# Refining a nanobody against a CDGSH iron-binding protein

The target was a bacterial iron-binding zinc finger CDGSH type domain-containing protein.

Target sequence: MVVFTRYTPYLAVDVSDCRDAEGRPMAMQPVTALCRCGQSAAKPYCDGTHNRTGFTGEKGRPRLRDRVRDIVGREITIHDNRGLCAHDESCVRGLPAVFRNGRTPWIDPDGASPEQIMATIDKCPSGALAYTFRGKRGPEPDRPPAIRITRNGPYRLEGGIRLVDDQGSKPQSGEHCTLCRCGRARNKPFCDGSHDEAPFES

Starting nanobody, numbered sequentially along the chain: EVQLQASGGGLVQPGGSLRLSCAASGIILSEYYISWYRQAPGKQREVVATILPSGLEVYQDSVEGRFTISRDMAKNTVYLQMNSLKPEDTAVYFCNALDLRYSIEHYWGQGTQVTVSS

The predicted pose of the binder on its target:
Amino acid sequence: MVVFTRYTPYLAVDVSDCRDAEGRPMAMQPVTALCRCGQSAAKPYCDGTHNRTGFTGEKGRPRLRDRVRDIVGREITIHDNRGLCAHDESCVRGLPAVFRNGRTPWIDPDGASPEQIMATIDKCPSGALAYTFRGKRGPEPDRPPAIRITRNGPYRLEGGIRLVDDQGSKPQSGEHCTLCRCGRARNKPFCDGSHDEAPFES
Amino acid sequence: EVQLQASGGGLVQPGGSLRLSCAASGIILSEYYISWYRQAPGKQREVVATILPSGLEVYQDSVEGRFTISRDMAKNTVYLQMNSLKPEDTAVYFCNALDLRYSIEHYWGQGTQVTVSS
């Protein structure tokens, strides 16, 4: 599980599989403190900098609404939570006929086959996109617990790692989510793509 | 200087209870992550329960609902109430303090033996 408050780093508890951006195993103890403020000198590990800089996990403004909107198509319903989007861009690059960057409405649920839509949404690391097809919610992957660190980006959590915090944070997916590592997200703990605005890691 | 001393271990029958104590000096409990770890013979040390500076409690799945971590600020002491004990809970139990304000150092106490046997 991953445990935190508004004032503390992420505490990874019983997560032994943590890999860096190159896929290399990272050293993990039964309880490992991971940097959340973006300013640790020992990234990904916390070094206490969050306390010295007065880091807070409070939600910022303006922010995209952390709420699911249902986009009903002829064959498939797409569940879209803009507040959880990590700006991975796999959807707009993979299926632009459906995920139409810069258009209003930005999703056309009839722009491709249901099979293409489902395959594209299954690549979403944050769980910002989900679907219902033939009355059934799309299945979650069955993966072991793992933390994947992205280069100058979020932590990607997989395998049903439970979040336990003082604000009752709930991802849309119970299997995967993306957590802010740069310290600048406005919907903390969830990544919102703020890491793209300036490098926090070198 | 940080010093931690675990006590309260012993021999107990399956289904029994024990309360472990970790007396701390050189720290303010509300500023540290305090954990109970255990190590069975021939196995790696594992975390059992953690209490965060805020008082948030976290448990290993195998002990959740049976074990309770708590702290008494006046006595500067952390407790582990262990109920419904099983033979698999047999281990040396250690308390640990983690300071995230200045370093990522773990401070370890000496262990106390818990034996669950019929």

The structures and binding effects described here are plausible, but all were computed and none was measured.

## Round 1: Tyr32Phe + Arg101Tyr

Making Tyr32Phe + Arg101Tyr in the starting nanobody, the first baseline, weakened the modelled interaction. Binder Tyr32 in CDR1 had made no consistent contact, while Arg101 in CDR3 only grazed target Gly48 and Asn51. The variant could not be placed reliably on the target, and those sparse contacts did not explain the loss. Neither replacement was kept.

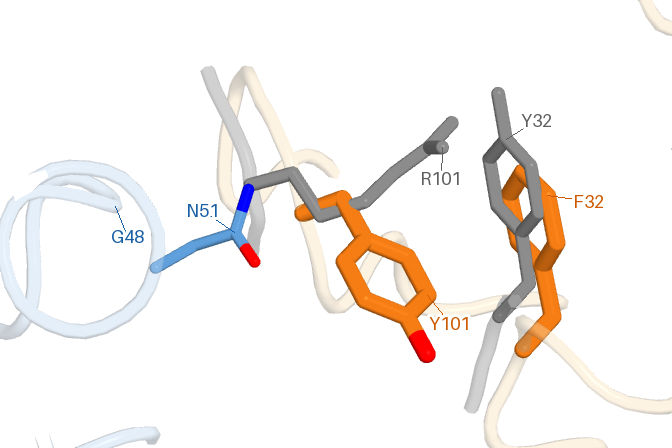
Arg101Tyr and Tyr32Phe are shown with target Gly48 and Asn51, with old side chains in gray, new ones in orange and target residues in blue. Each close-up shows one of several predicted models, with close polar atoms joined by dashes; the description keeps to bonds found in a majority of the models.

## Round 2: Val58Thr

With Val58Thr, the modelled interaction got weaker, so valine stayed. This CDR2 residue had rested against target Met1 and Val3, both on a strand. Threonine has nearly the same shape but trades a methyl for a hydroxyl, which probably suited those nonpolar neighbours poorly. Its own contacts were uncertain.

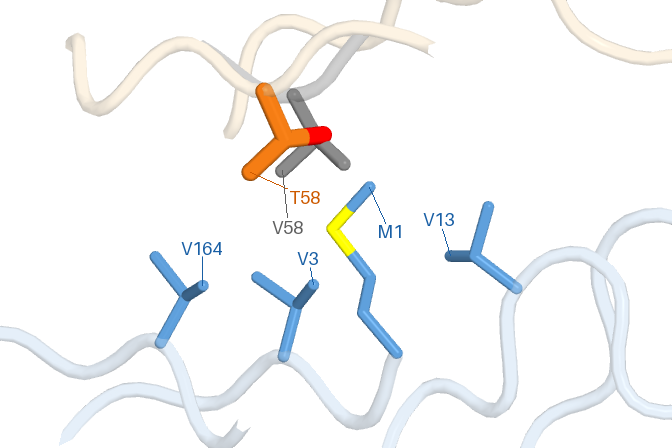
Val58Thr is shown with target Met1, Val3, Val13 and Val164.

## Round 3: Ser54Glu

Ser54Glu strengthened the modelled interaction and entered the baseline. The short CDR2 serine had scarcely reached target Thr5. Glutamate hydrogen-bonded to Thr5 and lay against both it and Tyr7, suggesting that the extra length brought an acceptor within reach of this target loop. Elsewhere, binder Ile104 gained contact with target Asp47.

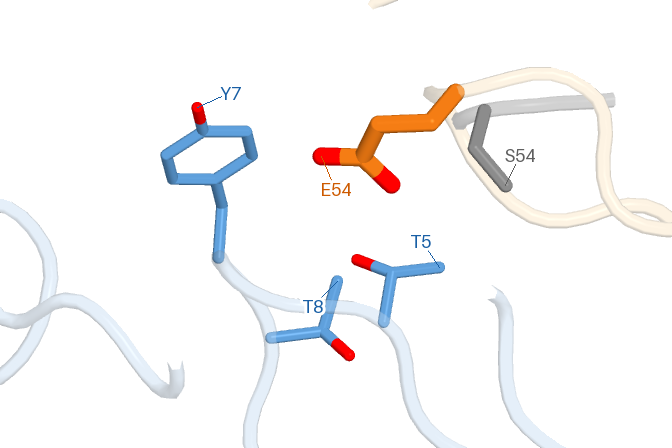
Ser54Glu is shown with target Thr5, Tyr7 and Thr8.

## Round 4: Glu54Tyr + Tyr59Asp

The pair Glu54Tyr + Tyr59Asp gave a weaker modelled interaction than the new baseline and was dropped. It removed the glutamate bonded to target Thr5 and put a charge at binder position 59, previously in faint contact with target Met1 and Arg162. Losing the hydrogen bond was a plausible cost, but no dependable structure emerged, and either replacement could have been responsible.

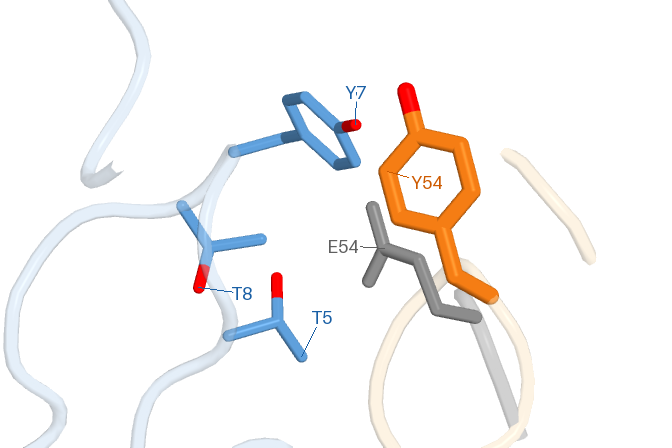
Glu54Tyr appears with target Thr5, Tyr7 and Thr8.

## Round 5: Leu56His

After Leu56His, the modelled interaction was much weaker, and the baseline stood. The CDR2 leucine had leaned on target Thr5 and Asp165. Even polar residues offer carbon atoms to pack against, and a flat, more polar imidazole may have fitted them less well, although the variant's position remained unresolved.

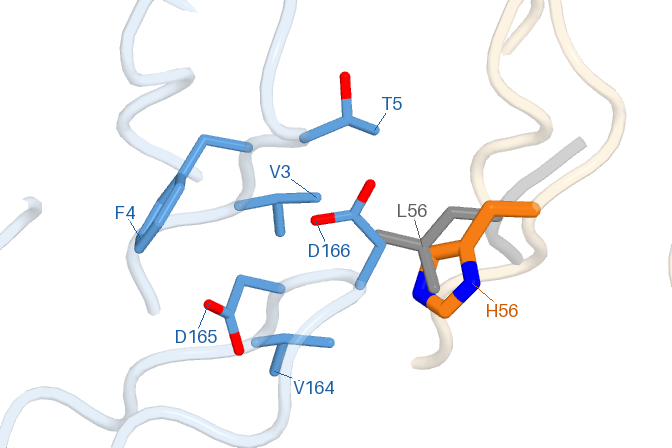
Leu56His is shown with target residues including Thr5, Val164, Asp165 and Asp166.

## Round 6: Tyr33Arg + Glu54Ser

Tyr33Arg + Glu54Ser greatly weakened the modelled interaction and was discarded. Binder Tyr33 in CDR1 had covered target Thr8 and Leu11, while Glu54 held target Thr5. Restoring serine undid the gain of round 3, and the size of the loss suggested a further cost from placing a charge beside Leu11. The new contacts could not be established.

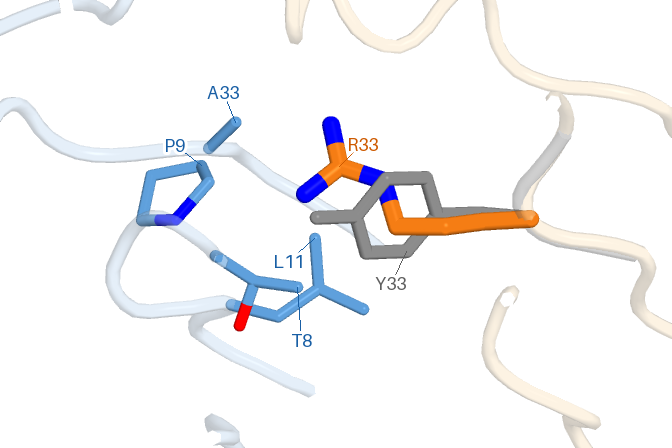
Tyr33Arg is overlaid on the earlier design's pose, with target Thr8, Pro9, Leu11 and Ala33.

## Round 7: Thr50Arg + Leu100Ile

With Thr50Arg + Leu100Ile, the modelled interaction became far weaker, so neither was retained. Binder Thr50 had brushed target Leu11 and Val31, and binder Leu100 had sat against target Pro9 and Ala33. A long, charged arginine may have crowded this nonpolar surface, or isoleucine's branching near the backbone may have disturbed CDR3. There was no reliable complex to distinguish these possibilities.

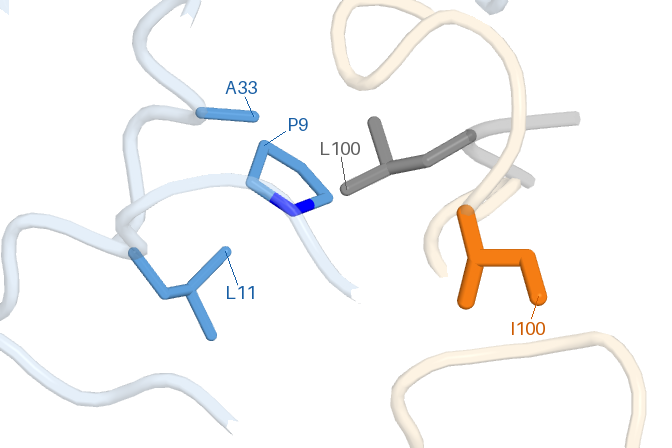
Leu100Ile is superimposed on the earlier design's pose, with target Pro9, Leu11 and Ala33.

## Round 8: Leu56Glu + Arg101Tyr

Combining Leu56Glu + Arg101Tyr left the modelled interaction much weaker and the baseline unchanged. Binder Leu56 had contacted target Thr5 and Asp165, and binder Arg101 had lain along target Asn51. The variant's placement was uncertain, but glutamate could have been repelled by Asp165. Both positions had featured in earlier losses, so neither replacement could be singled out.

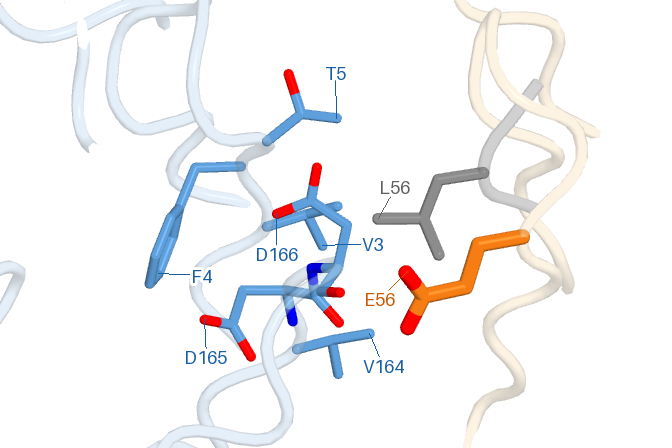
Leu56Glu appears with target residues including Thr5, Asp165 and Asp166.

## Round 9: Leu52Ala + Leu100Tyr

Leu52Ala + Leu100Tyr left the modelled interaction essentially unchanged and was not adopted. Shortening binder Leu52 gave up packing against target Val3 and Phe4, leaving only a glancing contact with Thr5. Binder Tyr100 kept target Pro9, exchanged Ala33 for Thr8 and made a backbone hydrogen bond with target His50.

Elsewhere, binder Tyr33 hydrogen-bonded to target Thr8 and binder Leu98 met target Leu11, while binder Leu56 lost target Thr5. Gains and losses may have cancelled, so neither replacement was necessarily neutral alone.

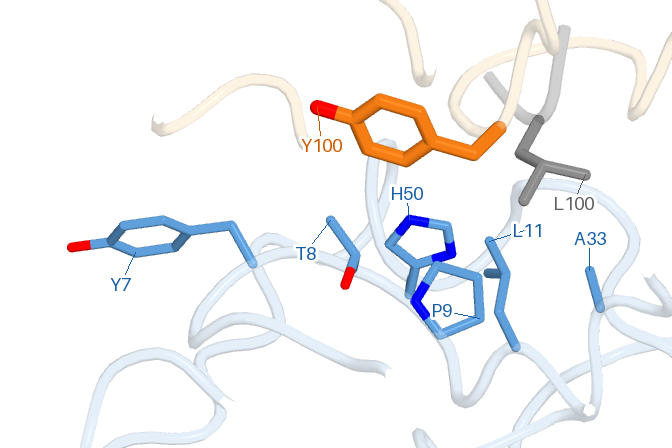
Leu100Tyr is shown with target residues including Thr8, Pro9, Ala33 and His50.

## Round 10: Leu52Arg + Leu100Ile

Under Leu52Arg + Leu100Ile, the modelled interaction weakened sharply, and both leucines stayed. Binder Leu52 had nestled against target Val3 and Phe4, an unpromising setting for a charge. However, Leu100Ile again altered the side chain facing target Pro9 and Ala33 and may have contributed. No trustworthy arrangement was found for the variant.

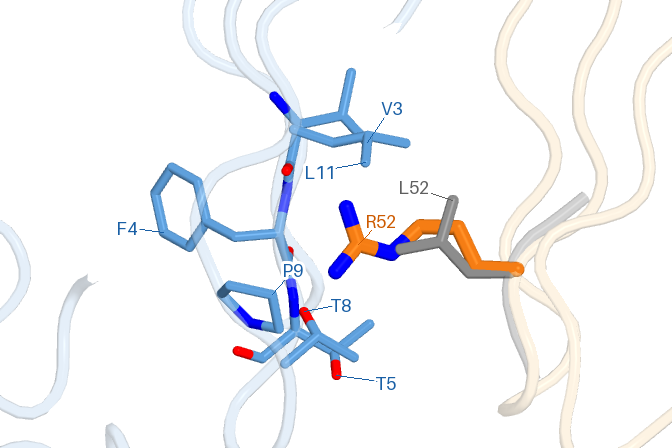
Leu52Arg is laid over the earlier design's pose, with target residues including Val3, Phe4 and Leu11.

## Round 11: Val58Ala + Ile104Leu

Val58Ala + Ile104Leu made the modelled interaction much stronger, and both joined the baseline. Binder Ala58 kept valine's contacts with target Val3 and Val164 and added Met1. Binder Leu104 met target Cys46 and Asp47, as isoleucine had.

The surrounding interface shifted too. Framework Val47 left target Val31 for Val13 and gained a backbone hydrogen bond with Asp14. Binder Tyr33 exchanged target Thr8 for Val31, and binder Leu100 lost target Pro9. A smaller, still nonpolar residue at position 58 may have let the nanobody settle differently, but neither replacement was tested alone.

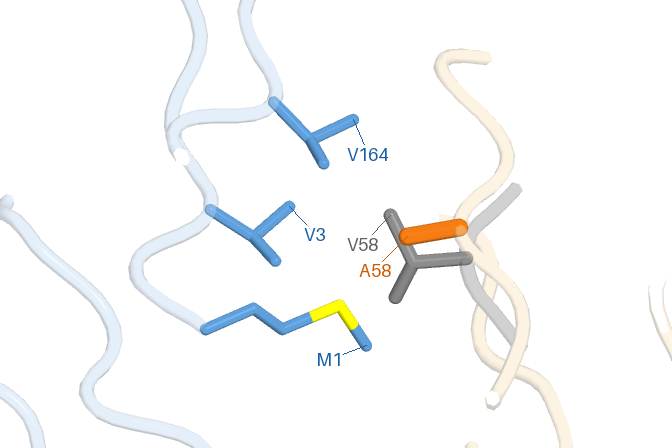
Val58Ala is shown with target Met1, Val3 and Val164.

## Round 12: Leu52Asp

Leu52Asp produced a far weaker modelled interaction and was rejected. In the baseline, this CDR2 leucine lay against target Val3, Phe4 and Thr5. Aspartate's contacts could not be assigned, but it offered less nonpolar surface, and withdrawing its charge from water beside that largely hydrophobic patch was probably costly.

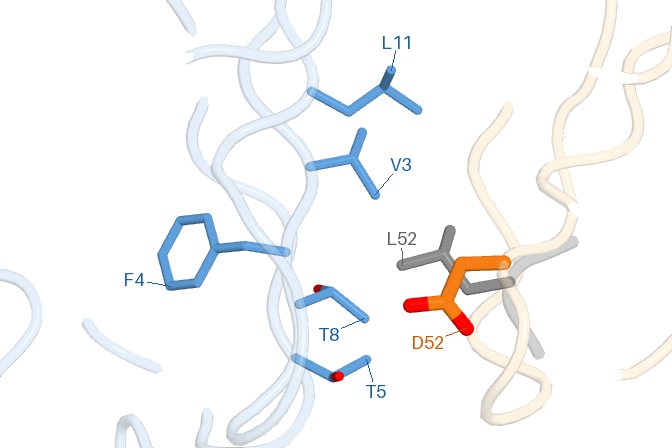
Leu52Asp appears with target Val3, Phe4, Thr5, Thr8 and Leu11.

## Round 13: Leu52Glu + His106Tyr

With Leu52Glu + His106Tyr, the modelled interaction got much weaker, and the baseline held. Binder Glu52 contacted target Val3, Phe4 and Leu11 and hydrogen-bonded to Thr8 and the Phe4 backbone. Binder Tyr106 pressed against target Gln29 and Val31, which histidine had only skimmed, and hydrogen-bonded to the Val31 backbone. Binder Glu64 gained a salt bridge with target Arg162.

Meanwhile, binder Tyr33 lost target Val31, and binder Leu100 regained target Pro9 but lost Thr8 and a backbone hydrogen bond with His50. The new bonds may have failed to repay those losses and the cost of burying a carboxylate.

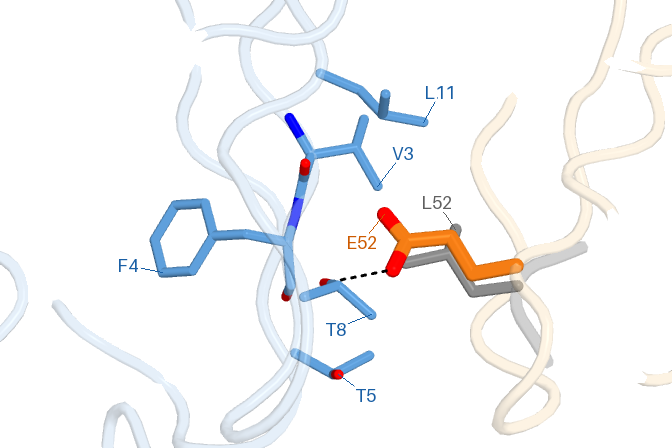
Leu52Glu is shown with target Val3, Phe4, Thr5, Thr8 and Leu11.

## Round 14: Tyr59Phe + Arg101Gly

Tyr59Phe + Arg101Gly weakened the modelled interaction and was set aside. Binder Phe59 preserved tyrosine's backbone hydrogen bond with target Arg162, which also gained a salt bridge from binder Glu64. Gly101 gave up arginine's packing against target Asn51, barely reaching it or Gly48. That loss, or a more flexible CDR3, could explain the result, though a role for the missing tyrosine hydroxyl was not excluded.

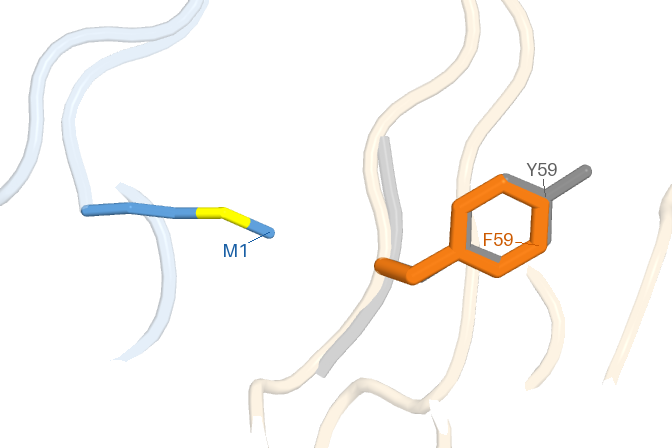
Tyr59Phe is shown with target Met1.

## Round 15: Leu52Phe + Arg101Lys

After Leu52Phe + Arg101Lys, the modelled interaction was stronger, and both replacements were kept. Binder Phe52 retained target Val3, Phe4 and Thr5 and extended to Thr8 and Leu11, while binder Lys101 preserved the positive charge and the contact with target Asn51. Target Val3 gained binder Tyr33 but lost binder Ala58, and binder Leu56 reached target Asp166. Broader coverage by the aromatic ring was a plausible explanation, although lysine's share was not isolated.

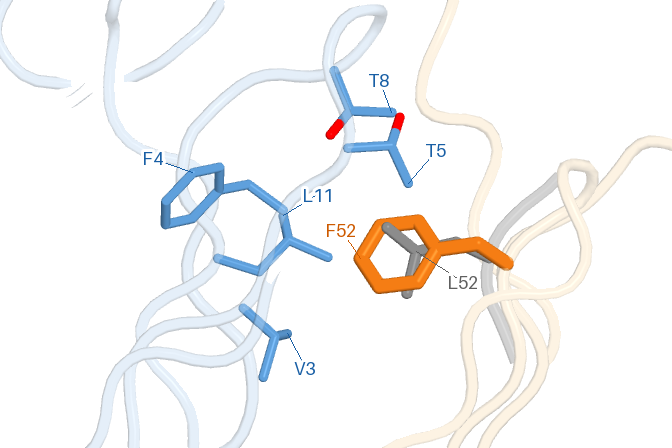
Leu52Phe appears with target Val3, Phe4, Thr5, Thr8 and Leu11.

## The resulting design

The best design carried Leu52Phe + Ser54Glu + Val58Ala + Arg101Lys + Ile104Leu. Its modelled interaction was much stronger than the starting nanobody's, and its interface was predicted with confidence.

Final sequence: EVQLQASGGGLVQPGGSLRLSCAASGIILSEYYISWYRQAPGKQREVVATIFPEGLEAYQDSVEGRFTISRDMAKNTVYLQMNSLKPEDTAVYFCNALDLKYSLEHYWGQGTQVTVSS

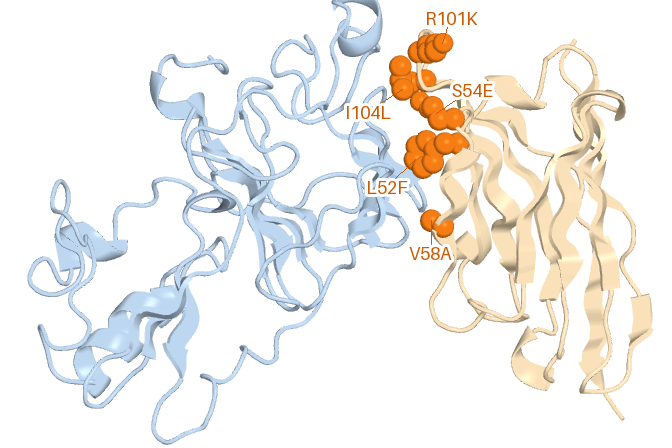
The whole final complex is shown with the target in pale blue, the binder in pale orange and side chains that differ from the start as orange spheres.

## What this target wants from a binder

The predictions favored nonpolar coverage of the target strands around Val3 and Leu11, supplied by binder Phe52 and Tyr33. Alongside these, they favored leucine at binder position 56, a small nonpolar residue at 58, and glutamate at 54 to hydrogen-bond with target Thr5. Of the retained replacements, only Ser54Glu was tested alone.

In CDR3, the favored design used leucines at 100 and 104 for packing and a long, positive side chain at 101 beside target Asn51. The framework also took part, though it was never varied: Tyr37 and Val47 met target Pro30, and binder Asp61 formed a salt bridge with target Arg162.

The predictions argued against charge at binder position 52 and against more polar residues at 56 and 58. Paired replacements also cast doubt on arginine at 33 or 50, isoleucine at 100, and tyrosine or glycine at 101. Overall, they favored a close nonpolar fit on the hydrophobic patch over extra hydrogen bonds that came with a charge placed against it.